Student: The target is zebrafish WD repeat domain-containing protein 83 (wdr83): MAFPQPRPQAPQLPQHLWRTVDCQQGAVRAVRFNADGNYLLTCGSDKSLKLWSVSRGTLLKTYSGHGYEVLDADGSYDNSQLCSCSSDKTVILWDVASGQVTRKLRGHAGKVNCVQFNEEATVMLSGSIDGTVRCWDTRSRRMEPIQILDESQDGISSLKVSEHELLTGSVDGRVRRYDLRMGQLQVDYIGSPITCVCFSRDGQCTLSSSLDSTVRLLDKSTGEMLGEYSGHVNKGYKLDCCLTDKDTHVLSCSEDGHVYYWDLVEGSLTLKLPVGKAVVQSLSFHPTEPRLLTSMEGRVQVWGAEPEDAAENES

The starting binder is a nanobody: QVQLVETGGGLVQPGGSLRLSCTASGFTFSEYWMNWVRQAPGKGLEWLSGISYSGGSTSYADSVKGRFTISRDNAKNTLYLQMNSLQPDDTAVYFCARSEYYGDSHLGYFDYWGQGTQVTVSS

Computed backbone of the complex, before any changes:
């Protein structure tokens, strides 16, 4: 043998603790990377939204204006705006630099579980336990939604926007995908209340988590189930799931204090990451790097694929 | 103050039916998942059924599936349990319970309970 063949490298998975942030926000209900992955947002049960530097772990700004717990947030692609939603039934649009409330949007009849900008940040989408998704124009002074989607038979737990598509998960056990350009709707029946939905990075699949402690991967075009991932505990909380930066693994939060990693294709458990002794409420995966955010109680942790000392030495 | 009051219990013959009601006050009923739980004499608590905010999702323990039906009327702040084909081992105190989060079978998720209503199935 003239030369050994190069061995394929195992996928790089974030399993090394880089940073712990005590947010001082009560329970952190959601943690989110911004679009470029350099900042993170924390949604506090103390009614605050906070923006942090990922690399330094330092607080950059606090956004106050919600009347109850902040349940979700998103940053615009250009880092100029934030949106947030709350148990106070409102959606707020914030100016990042000034910290001022640009708009406080009312109309939902129940707590608002999820919010996201579209890619151009011309629209915010919000989902509520009132069973509606509402679309809000970010550039208009109008306080009314430009569209209300009321197909769901119970509360909305999660939504995600990709290009012209909207993916929603409902307590009615259904995942719905709207083609906003063509006005079409595809419904996939899971059969258990949905807690989180997302698209695969390649856009060909959808992922959903539900209260039967199961994460499911579906073919977007046909609705066929391609994978099913279990062993974690998701029975009483709105827990997050996601895919890795390269679509190699499926992740889920768990009520047992771990983040679970499954091989996407084989469906086998790859890693059971110990975060702590309480419910892991939220997670967010970096857009392009093997880096993970987790929230547990009032604490956010940043995880990397290598020990932080090795990463710093490469600068 | 949160209150849950169960009614509709009583004595019924085997094979009979009863409809239990639970009237809620002191909170926004439609914002919570609601549940039925029972306790037979000398036994532990048994979760029976749960229903989501507006009824889009329901769940049942195997012991009552097909015989019991949970429903709610959010305009009346009332939770219901229709119980059919009752047998002597259905004899118990029946409670309604509120949960703040998703979930269907874990009693630790329930933050407020009613005082219960007695159901007795005997000839």
């Amino acid at each position: 043998m003239a030369f050994p063949q190069p061995r394929p490298q195992a996928p790089q998975l974030p399993q090394h603790l880089w940073r712990t942030v005590d947010c001082q926000q009560g329970a952190v209900r959601a943690v989110r990377f911004n679009a470029d992955g350099n900042y993170l947002l924390t949604c506090g049960s103390d009614k605050s939204l906070k923006l942090w530097s990922v690399s330094r772990g330092t607080l950059l700004k606090t956004y106050s204006g919600h009347g109850y717990e902040v349940l979700d947030a998103d940053g615009s692609y250009d880092n100029s705006q934030l949106c947030s939603c709350s148990s106070d039934k409102t959606v707020i649009l914030w100016d990042v630099a000034s910290g001022q409330v640009t708009r406080k949007l009312r109309g939902h009849a129940g707590k608002v579980n999820c919010v996201q900008f579209n890619e151009e940040a011309t629209v915010m989408l919000s989902g509520s336990i009132d069973g509606t998704v509402r679309c809000w124009d970010t550039r208009s002074r109008r306080m009314e939604p430009i569209q209300i989607l009321d197909e769901s038979q119970d509360g909305i737990s999660s939504l995600k926007v990709s290009e012209h598509e909207l993916l929603t998960g409902s307590v009615d056990g259904r995942v719905r995908r709207y083609d906003l350009r063509m006005g079409q709707l595809q419904v996939d029946y899971i059969g258990s209340p949905i807690t989180c939905v997302c698209f695969s990075r390649d856009g060909q699949c959808t992922l959903s988590s539900s209260l039967d402690s199961t994460v499911r991967l579906l073919d977007k075009s046909t609705g066929e189930m391609l994978g099913e991932y279990s062993g974690h505990v998701n029975k009483g909380y709105k827990l997050d799931c996601c895919l890795t930066d390269k679509d190699t693994h499926v992740l889920s939060c768990s009520e047992d204090g771990h983040v679970y990693y499954w091989d996407l294709v084989e469906g086998s458990l790859t890693l059971k990451l110990p975060v702590g002794k309480a419910v892991v409420q939220s997670l967010s995966f970096h857009p392009t790097e093997p880096r993970l955010l987790t929230s547990m109680e009032g604490r956010v942790q940043v995880w990397g694929a290598e020990p932080e000392d090795a990463a710093e030495n490469e600068s | 103050q949160v209150q849950l009051v169960e009614t509709g219990g009583g004595l019924v013959q085997p094979g009979g039916s009863l409809r239990l009601s639970c009237t809620a006050s002191g909170f926004t009923f439609s914002e919570y998942w609601m549940n039925w739980v029972r306790q037979a004499p000398g036994k532990g608590l048994e979760w029976l059924s749960g229903i989501s905010y507006s009824g889009g999702s329901t769940s049942y323990a195997d012991s009552v599936k097909g015989r019991f039906t949970i429903s709610r009327d959010n305009a009346k702040n009332t939770l219901y349990l229709q119980m059919n084909s009752l047998q002597p081992d259905d004899t118990a105190v029946y409670f309604c319970a509120r949960s703040e989060y998703y979930g269907d079978s874990h009693l630790g998720y329930f933050d407020y309970w009613g005082q219960g209503t007695q159901v007795t199935v005997s000839s």

How does it sit on the target?

Tutor: Every structure and binding outcome here comes from computation, with nothing measured. Numbering is sequential along each chain and follows no antibody scheme.

In CDR1, binder E31 forms a salt bridge with target K89. In CDR2, binder S52, S54, G55 and G56 hydrogen-bond to target D154, while Y53 rests against target I129, D154 and V171. In CDR3, binder Y101, Y102, H106 and Y109 meet the target stretch from K235 to K238.

Student: Is the E31T+S99D+Y101I candidate predicted to bind more tightly than the starting design?

Tutor: No, predicted binding is far weaker. Originally, binder E31 pairs with target K89, Y101 leans on target Y237, and S99 has no stable contact. The candidate cannot be placed reliably, so there are no new contacts to interpret, and no single substitution can be blamed. The start remains the working design.

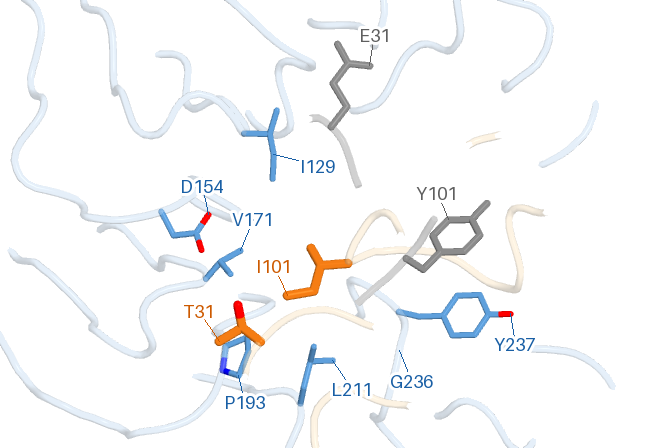
Binder Y101I and E31T are shown with target I129, V171 and Y237, with old side chains gray, new ones orange and target residues blue. Throughout, dashed lines are the polar contacts of just the one model drawn; the text goes by what most predictions agree on, which may be fewer bonds.

Student: Is G56T+G103W+D104E a neutral change?

Tutor: Yes, it is predicted to be about neutral, and it is not kept. Binder T56 retains glycine's backbone hydrogen bond to target D154 and adds one from its hydroxyl. W103 reaches target P193 and L211, where glycine had no lasting contact. However, binder S54 loses hydrogen bonds, and position 104 goes from grazing target K235 to sitting near the like-charged target E255. Gains and costs may cancel.

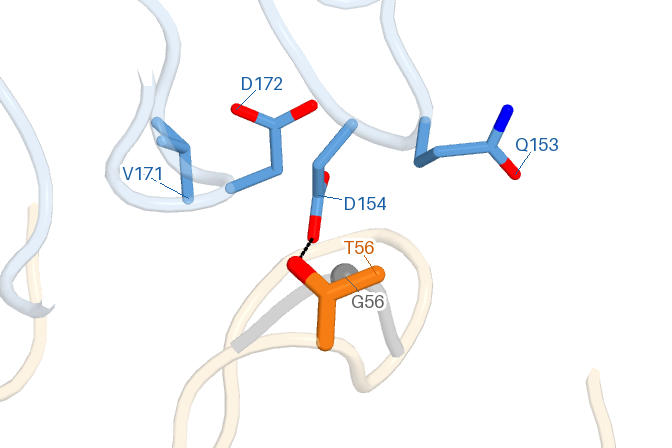
Binder G56T is shown with target Q153, D154, V171 and D172.

Student: Does S57Y+Y102E+G103W make the binder less effective?

Tutor: No, it is modelled as about equally effective, so the working design stays. The pose shifts, and binder position 57 moves from target V171 to P193. E102 trades tyrosine's packing for a salt bridge with target K111, while W103 takes over the vacated surface, including target V171, L211 and K238. One aromatic seems to stand in for another, and binder Y109 loses its contacts.

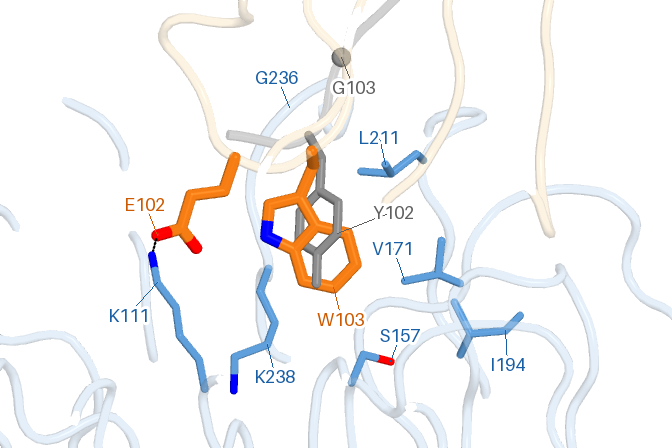
Binder G103W and Y102E are shown with target K111, V171 and L211, the old binder overlaid on the new pose.

Student: What is the binding consequence of E31T+Y53S+S54G+G56S+S57Y?

Tutor: Predicted binding is enhanced, and this becomes the working design. Binder T31 gives up the salt bridge to target K89 but lies against A109, G110 and D130 as well as I129. Binder S53 replaces some ring packing with a hydrogen bond to target D154, and S56 adds another. G54 keeps only its backbone bond to that aspartate. Y57 moves from target V171 to P193, which binder W33 leaves.

Small hydroxyl groups and backbone amides suit a carboxylate, so a better fit around target D154 is plausible, though the five substitutions cannot be credited separately.

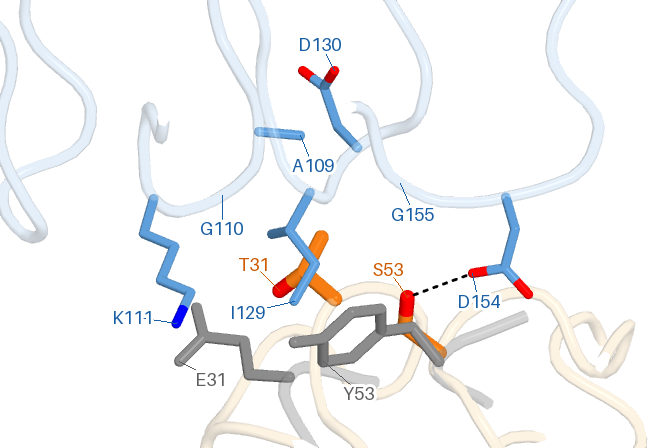
Binder E31T and Y53S are shown with target A109, G110, I129, D130 and D154.

Student: What does T31E+E100G+Y101W do to binding?

Tutor: It severely impairs predicted binding and is dropped. Binder E31 regains target K89 but loses threonine's contacts with target A109, G110 and D130. G100 loses a light touch on target K111 and I129. W101 covers target S157, V171, L211 and K238, where tyrosine only brushed G236. Lost CDR1 packing or a more flexible CDR3 might contribute, but the contacts do not explain so large a fall.

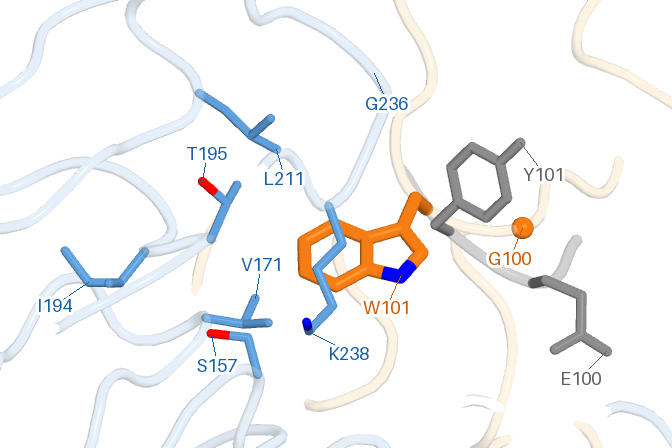
Binder Y101W and E100G are shown with target S157, V171, L211 and K238.

Student: Is G103W alone expected to bind more tightly than the working design?

Tutor: No, modelled binding is weaker, so glycine stays. Binder G103 skims target K235 and G236, and the much larger tryptophan settles only against G236. Contacts rearrange elsewhere, with binder Y109 losing its hydrogen bond to target Y237. This version of the loop may accommodate the bulk poorly.

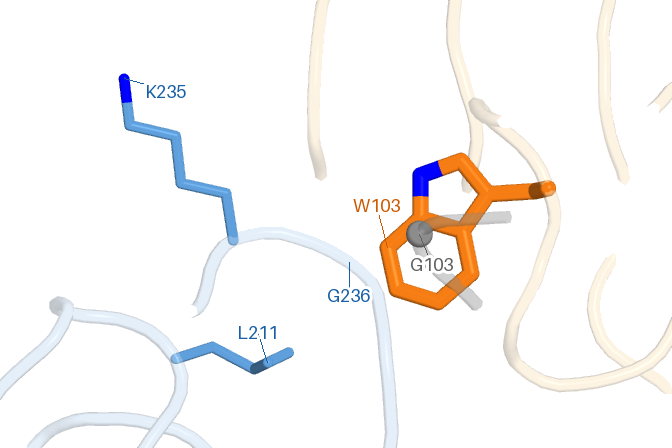
Binder G103W is shown with target L211, K235 and G236, the old binder overlaid on the new pose.

Student: Is S56T+D104Y+S105M neutral for binding?

Tutor: No, it is predicted to be slightly beneficial and is carried forward. Binder T56 preserves serine's hydrogen bonds to target D154 and extends its packing to Q153. Position 104, previously unengaged, now lies against target Y237 and makes a backbone-to-backbone hydrogen bond with target G236. Binder position 105 has no stable contact either way. The added contacts at 56 and 104 could each contribute.

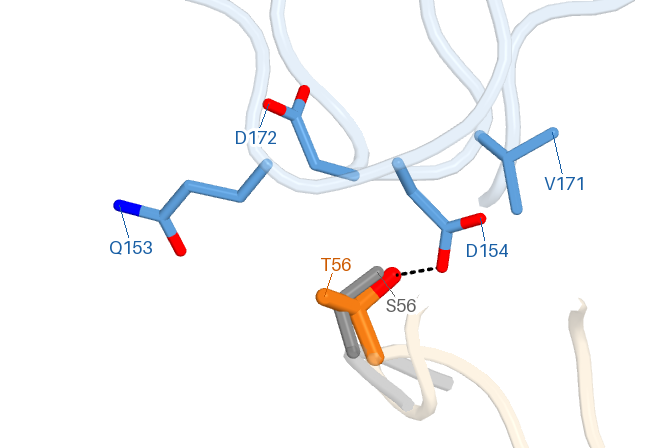
Binder S56T is shown with target Q153, D154, V171 and D172.

Student: Does E100P+Y101D+Y102E+G103W leave the binder less effective?

Tutor: No, computed binding is about equal, and the working design stands. In a shifted pose, binder D101 leaves target R29 and E102 leaves target I194 and K238, both forming salt bridges with target K111. E102 also meets target N113 and I129. P100 loses a faint contact with that lysine, while W103 turns a glancing contact into packing around target Y237 and K238. The new salt bridges may only repay what the tyrosines supplied.

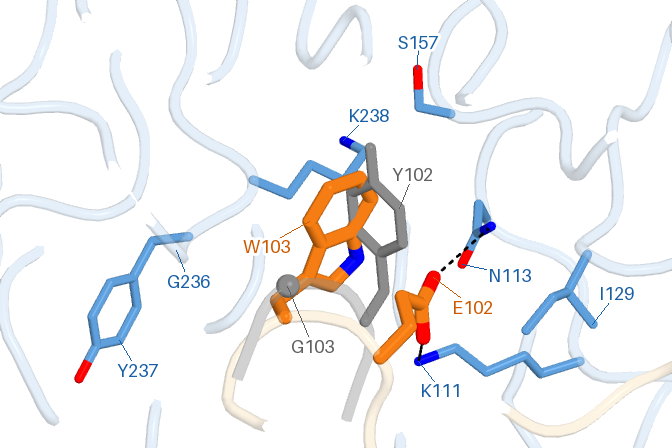
Binder Y102E and G103W are shown with target K111, N113, Y237 and K238.

Student: How would you sum up E100P by itself?

Tutor: Predicted binding is probably reduced, so it is not adopted. Binder E100 only grazes target K111, and proline has no stable partner. Binder Y101 gains a backbone hydrogen bond to that lysine, while T31 exchanges target A109 for I129. Proline might constrain the loop unfavorably, but these small changes give no clear explanation.

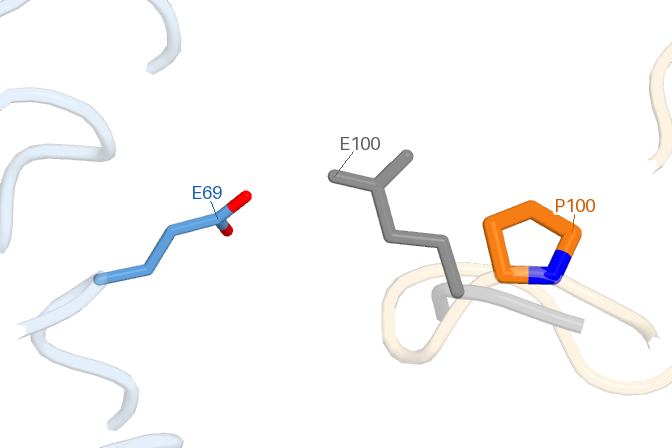
Binder E100P is shown with target E69.

Student: How does Y101D+G103W+M105L affect binding?

Tutor: It leaves predicted binding essentially unchanged and is set aside. Binder D101 swaps packing against target R29 for a salt bridge with K111 and contact with I129. W103 picks up target R29 and engages G236 and Y237, which glycine only brushed. Binder L105, like methionine, finds no steady partner. The added contacts bring no evident advantage.

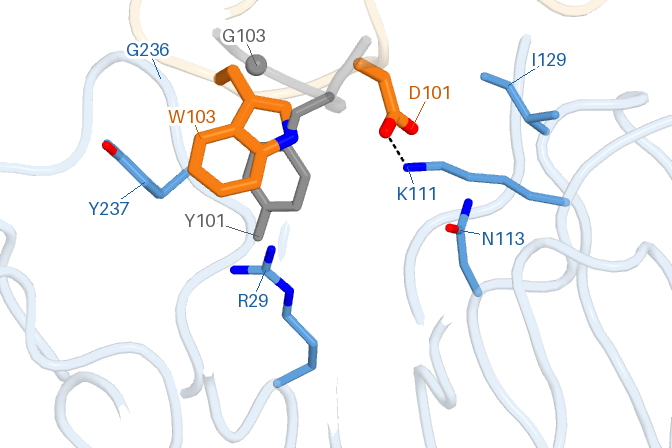
Binder Y101D and G103W are shown with target R29, K111, I129 and Y237, the old binder overlaid on the new pose.

Student: Is S30R+S99L+Y102E+M105L predicted to bind more tightly?

Tutor: Yes, slightly, and it becomes the working design. Binder E102 gives up tyrosine's contacts with target I194 and K238 to hydrogen-bond with target N113 and rest against I129. An asparagine amide is a suitable donor for a carboxylate. Of the previously unengaged binder positions, R30 just reaches target A109 and D130, L105 skims target K235 and G236, and L99 still has no stable contact. Y102E changes the contacts most, but it also appears in neutral candidates, so the gain belongs to the set.

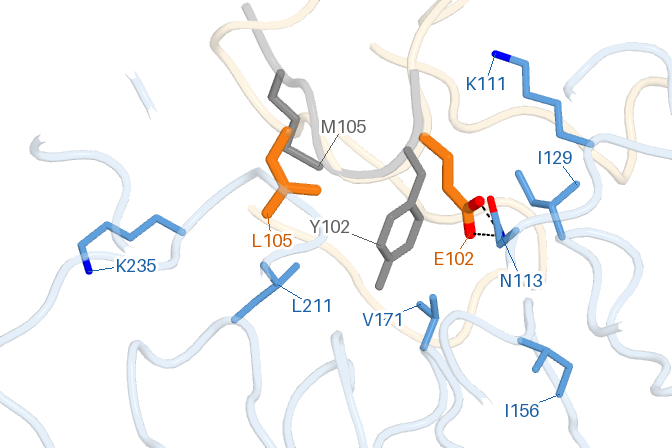
Binder Y102E and M105L are shown with target N113, I129 and K235.

Student: Is T31W+S53W+G54H a neutral change?

Tutor: No, it is detrimental in the prediction and is discarded. Binder W31 gains target K89 and I129 but loses D130. W53 spreads over target I129, G155 and V171, sacrificing serine's hydrogen bond to D154. H54 keeps its backbone bond to target D154 and adds a bond to the I129 backbone. The pose shifts, binder G55 loses its bond to target D154, and Y104 no longer rests on target Y237. The large rings may crowd an area better suited to small residues.

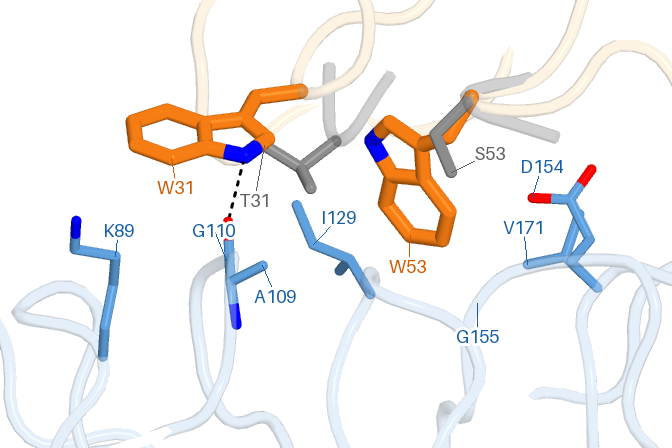
Binder T31W and S53W are shown with target K89, I129, D154 and V171.

Student: Does E100P make the current working design less effective?

Tutor: No, here it is modelled as equally effective, though it is not kept. Proline has no amide hydrogen and restricts the backbone, and binder position 100 loses its backbone hydrogen bond to target K111. Binder Y101 gains one to the same lysine and contacts target S87 and G110, which may compensate. Given the probable loss earlier, proline's effect seems to depend on its surroundings.

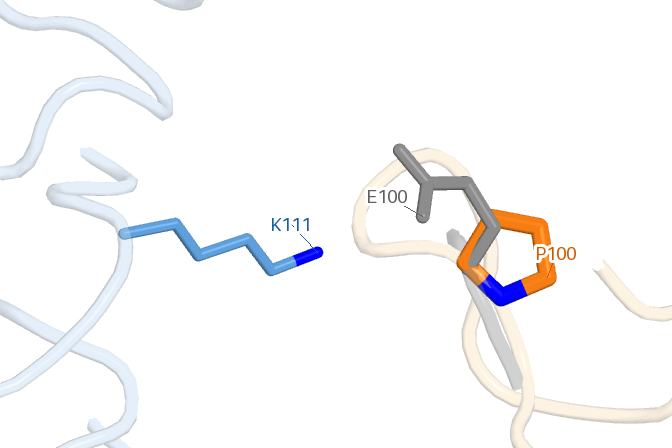
Binder E100P is shown with target K111.

Student: What is the consequence of G103W in this background?

Tutor: Predicted binding is about unaltered, so glycine remains. Binder G103 makes a backbone hydrogen bond with target Y237. Tryptophan exchanges it for broad packing that includes target V171, I194 and L211, while binder E100 ends up near the like-charged target E69. The lost bond and the repulsion may offset the packing.

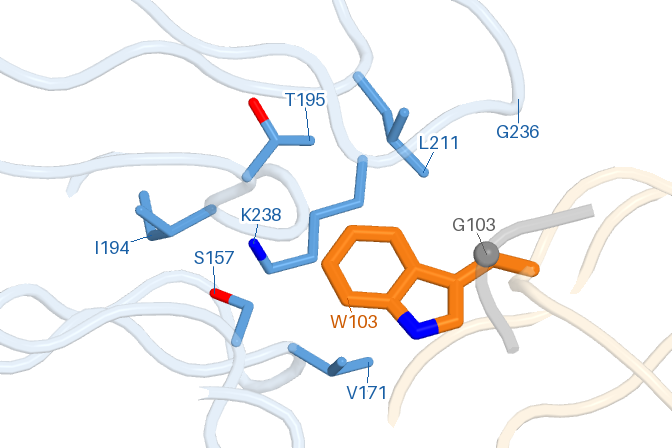
Binder G103W is shown with target V171, I194, L211 and K238.

Student: What does T28I do to binding?

Tutor: It leaves computed binding about the same and is not retained. Binder T28 lightly touches target K89 and A109, and isoleucine sits more fully against A109. Binder Y101 gains a backbone bond to target K111, but E102 approaches the negative target E69. A little extra nonpolar contact at the edge appears insufficient to matter.

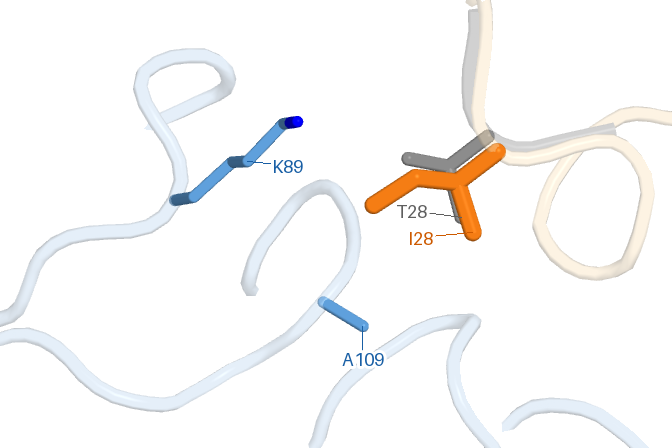
Binder T28I is shown with target K89 and A109.

Student: Which design comes out best overall?

Tutor: The working design that took up S30R+S99L+Y102E+M105L: QVQLVETGGGLVQPGGSLRLSCTASGFTFRTYWMNWVRQAPGKGLEWLSGISSGGTYTSYADSVKGRFTISRDNAKNTLYLQMNSLQPDDTAVYFCARLEYEGYLHLGYFDYWGQGTQVTVSS

Relative to the start, it carries S30R+E31T+Y53S+S54G+G56T+S57Y+S99L+Y102E+D104Y+S105L. It is predicted to bind far better, with a confidently modelled interface.

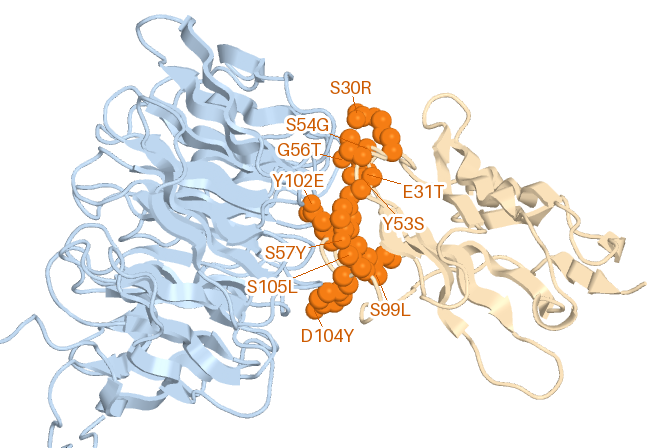
The final complex is shown with the target pale blue, the binder pale orange and side chains that differ from the start as orange spheres.

Student: What does this target want from a binder?

Tutor: The predictions favor a compact CDR2 that surrounds target D154 with hydrogen-bond donors: hydroxyls from binder S52, S53 and T56, and backbone groups from positions 54 to 56. Alongside it, they favor a small threonine at binder position 31 against target A109, G110 and D130, and aromatic binder W33 and Y57 on target V171 and P193, respectively.

In CDR3, the favored design has polar side chains, binder Y101 and E102, bonding to target R29 and N113. The binder backbone at 100 meets target K111, and at 103 and 104 it pairs with target Y237 and G236, with binder Y104 also resting on the target tyrosine. Every gain comes from grouped substitutions, so these individual preferences are inferences.

The predictions argue against filling binder positions 31, 53 and 54 with large rings together. They also suggest caution around 99 to 101, which both of the largest losses involve, though each also changes position 31. Tryptophan at 103 and proline at 100 never appear in an improved candidate, and extra packing or salt bridges alone do not reliably strengthen predicted binding.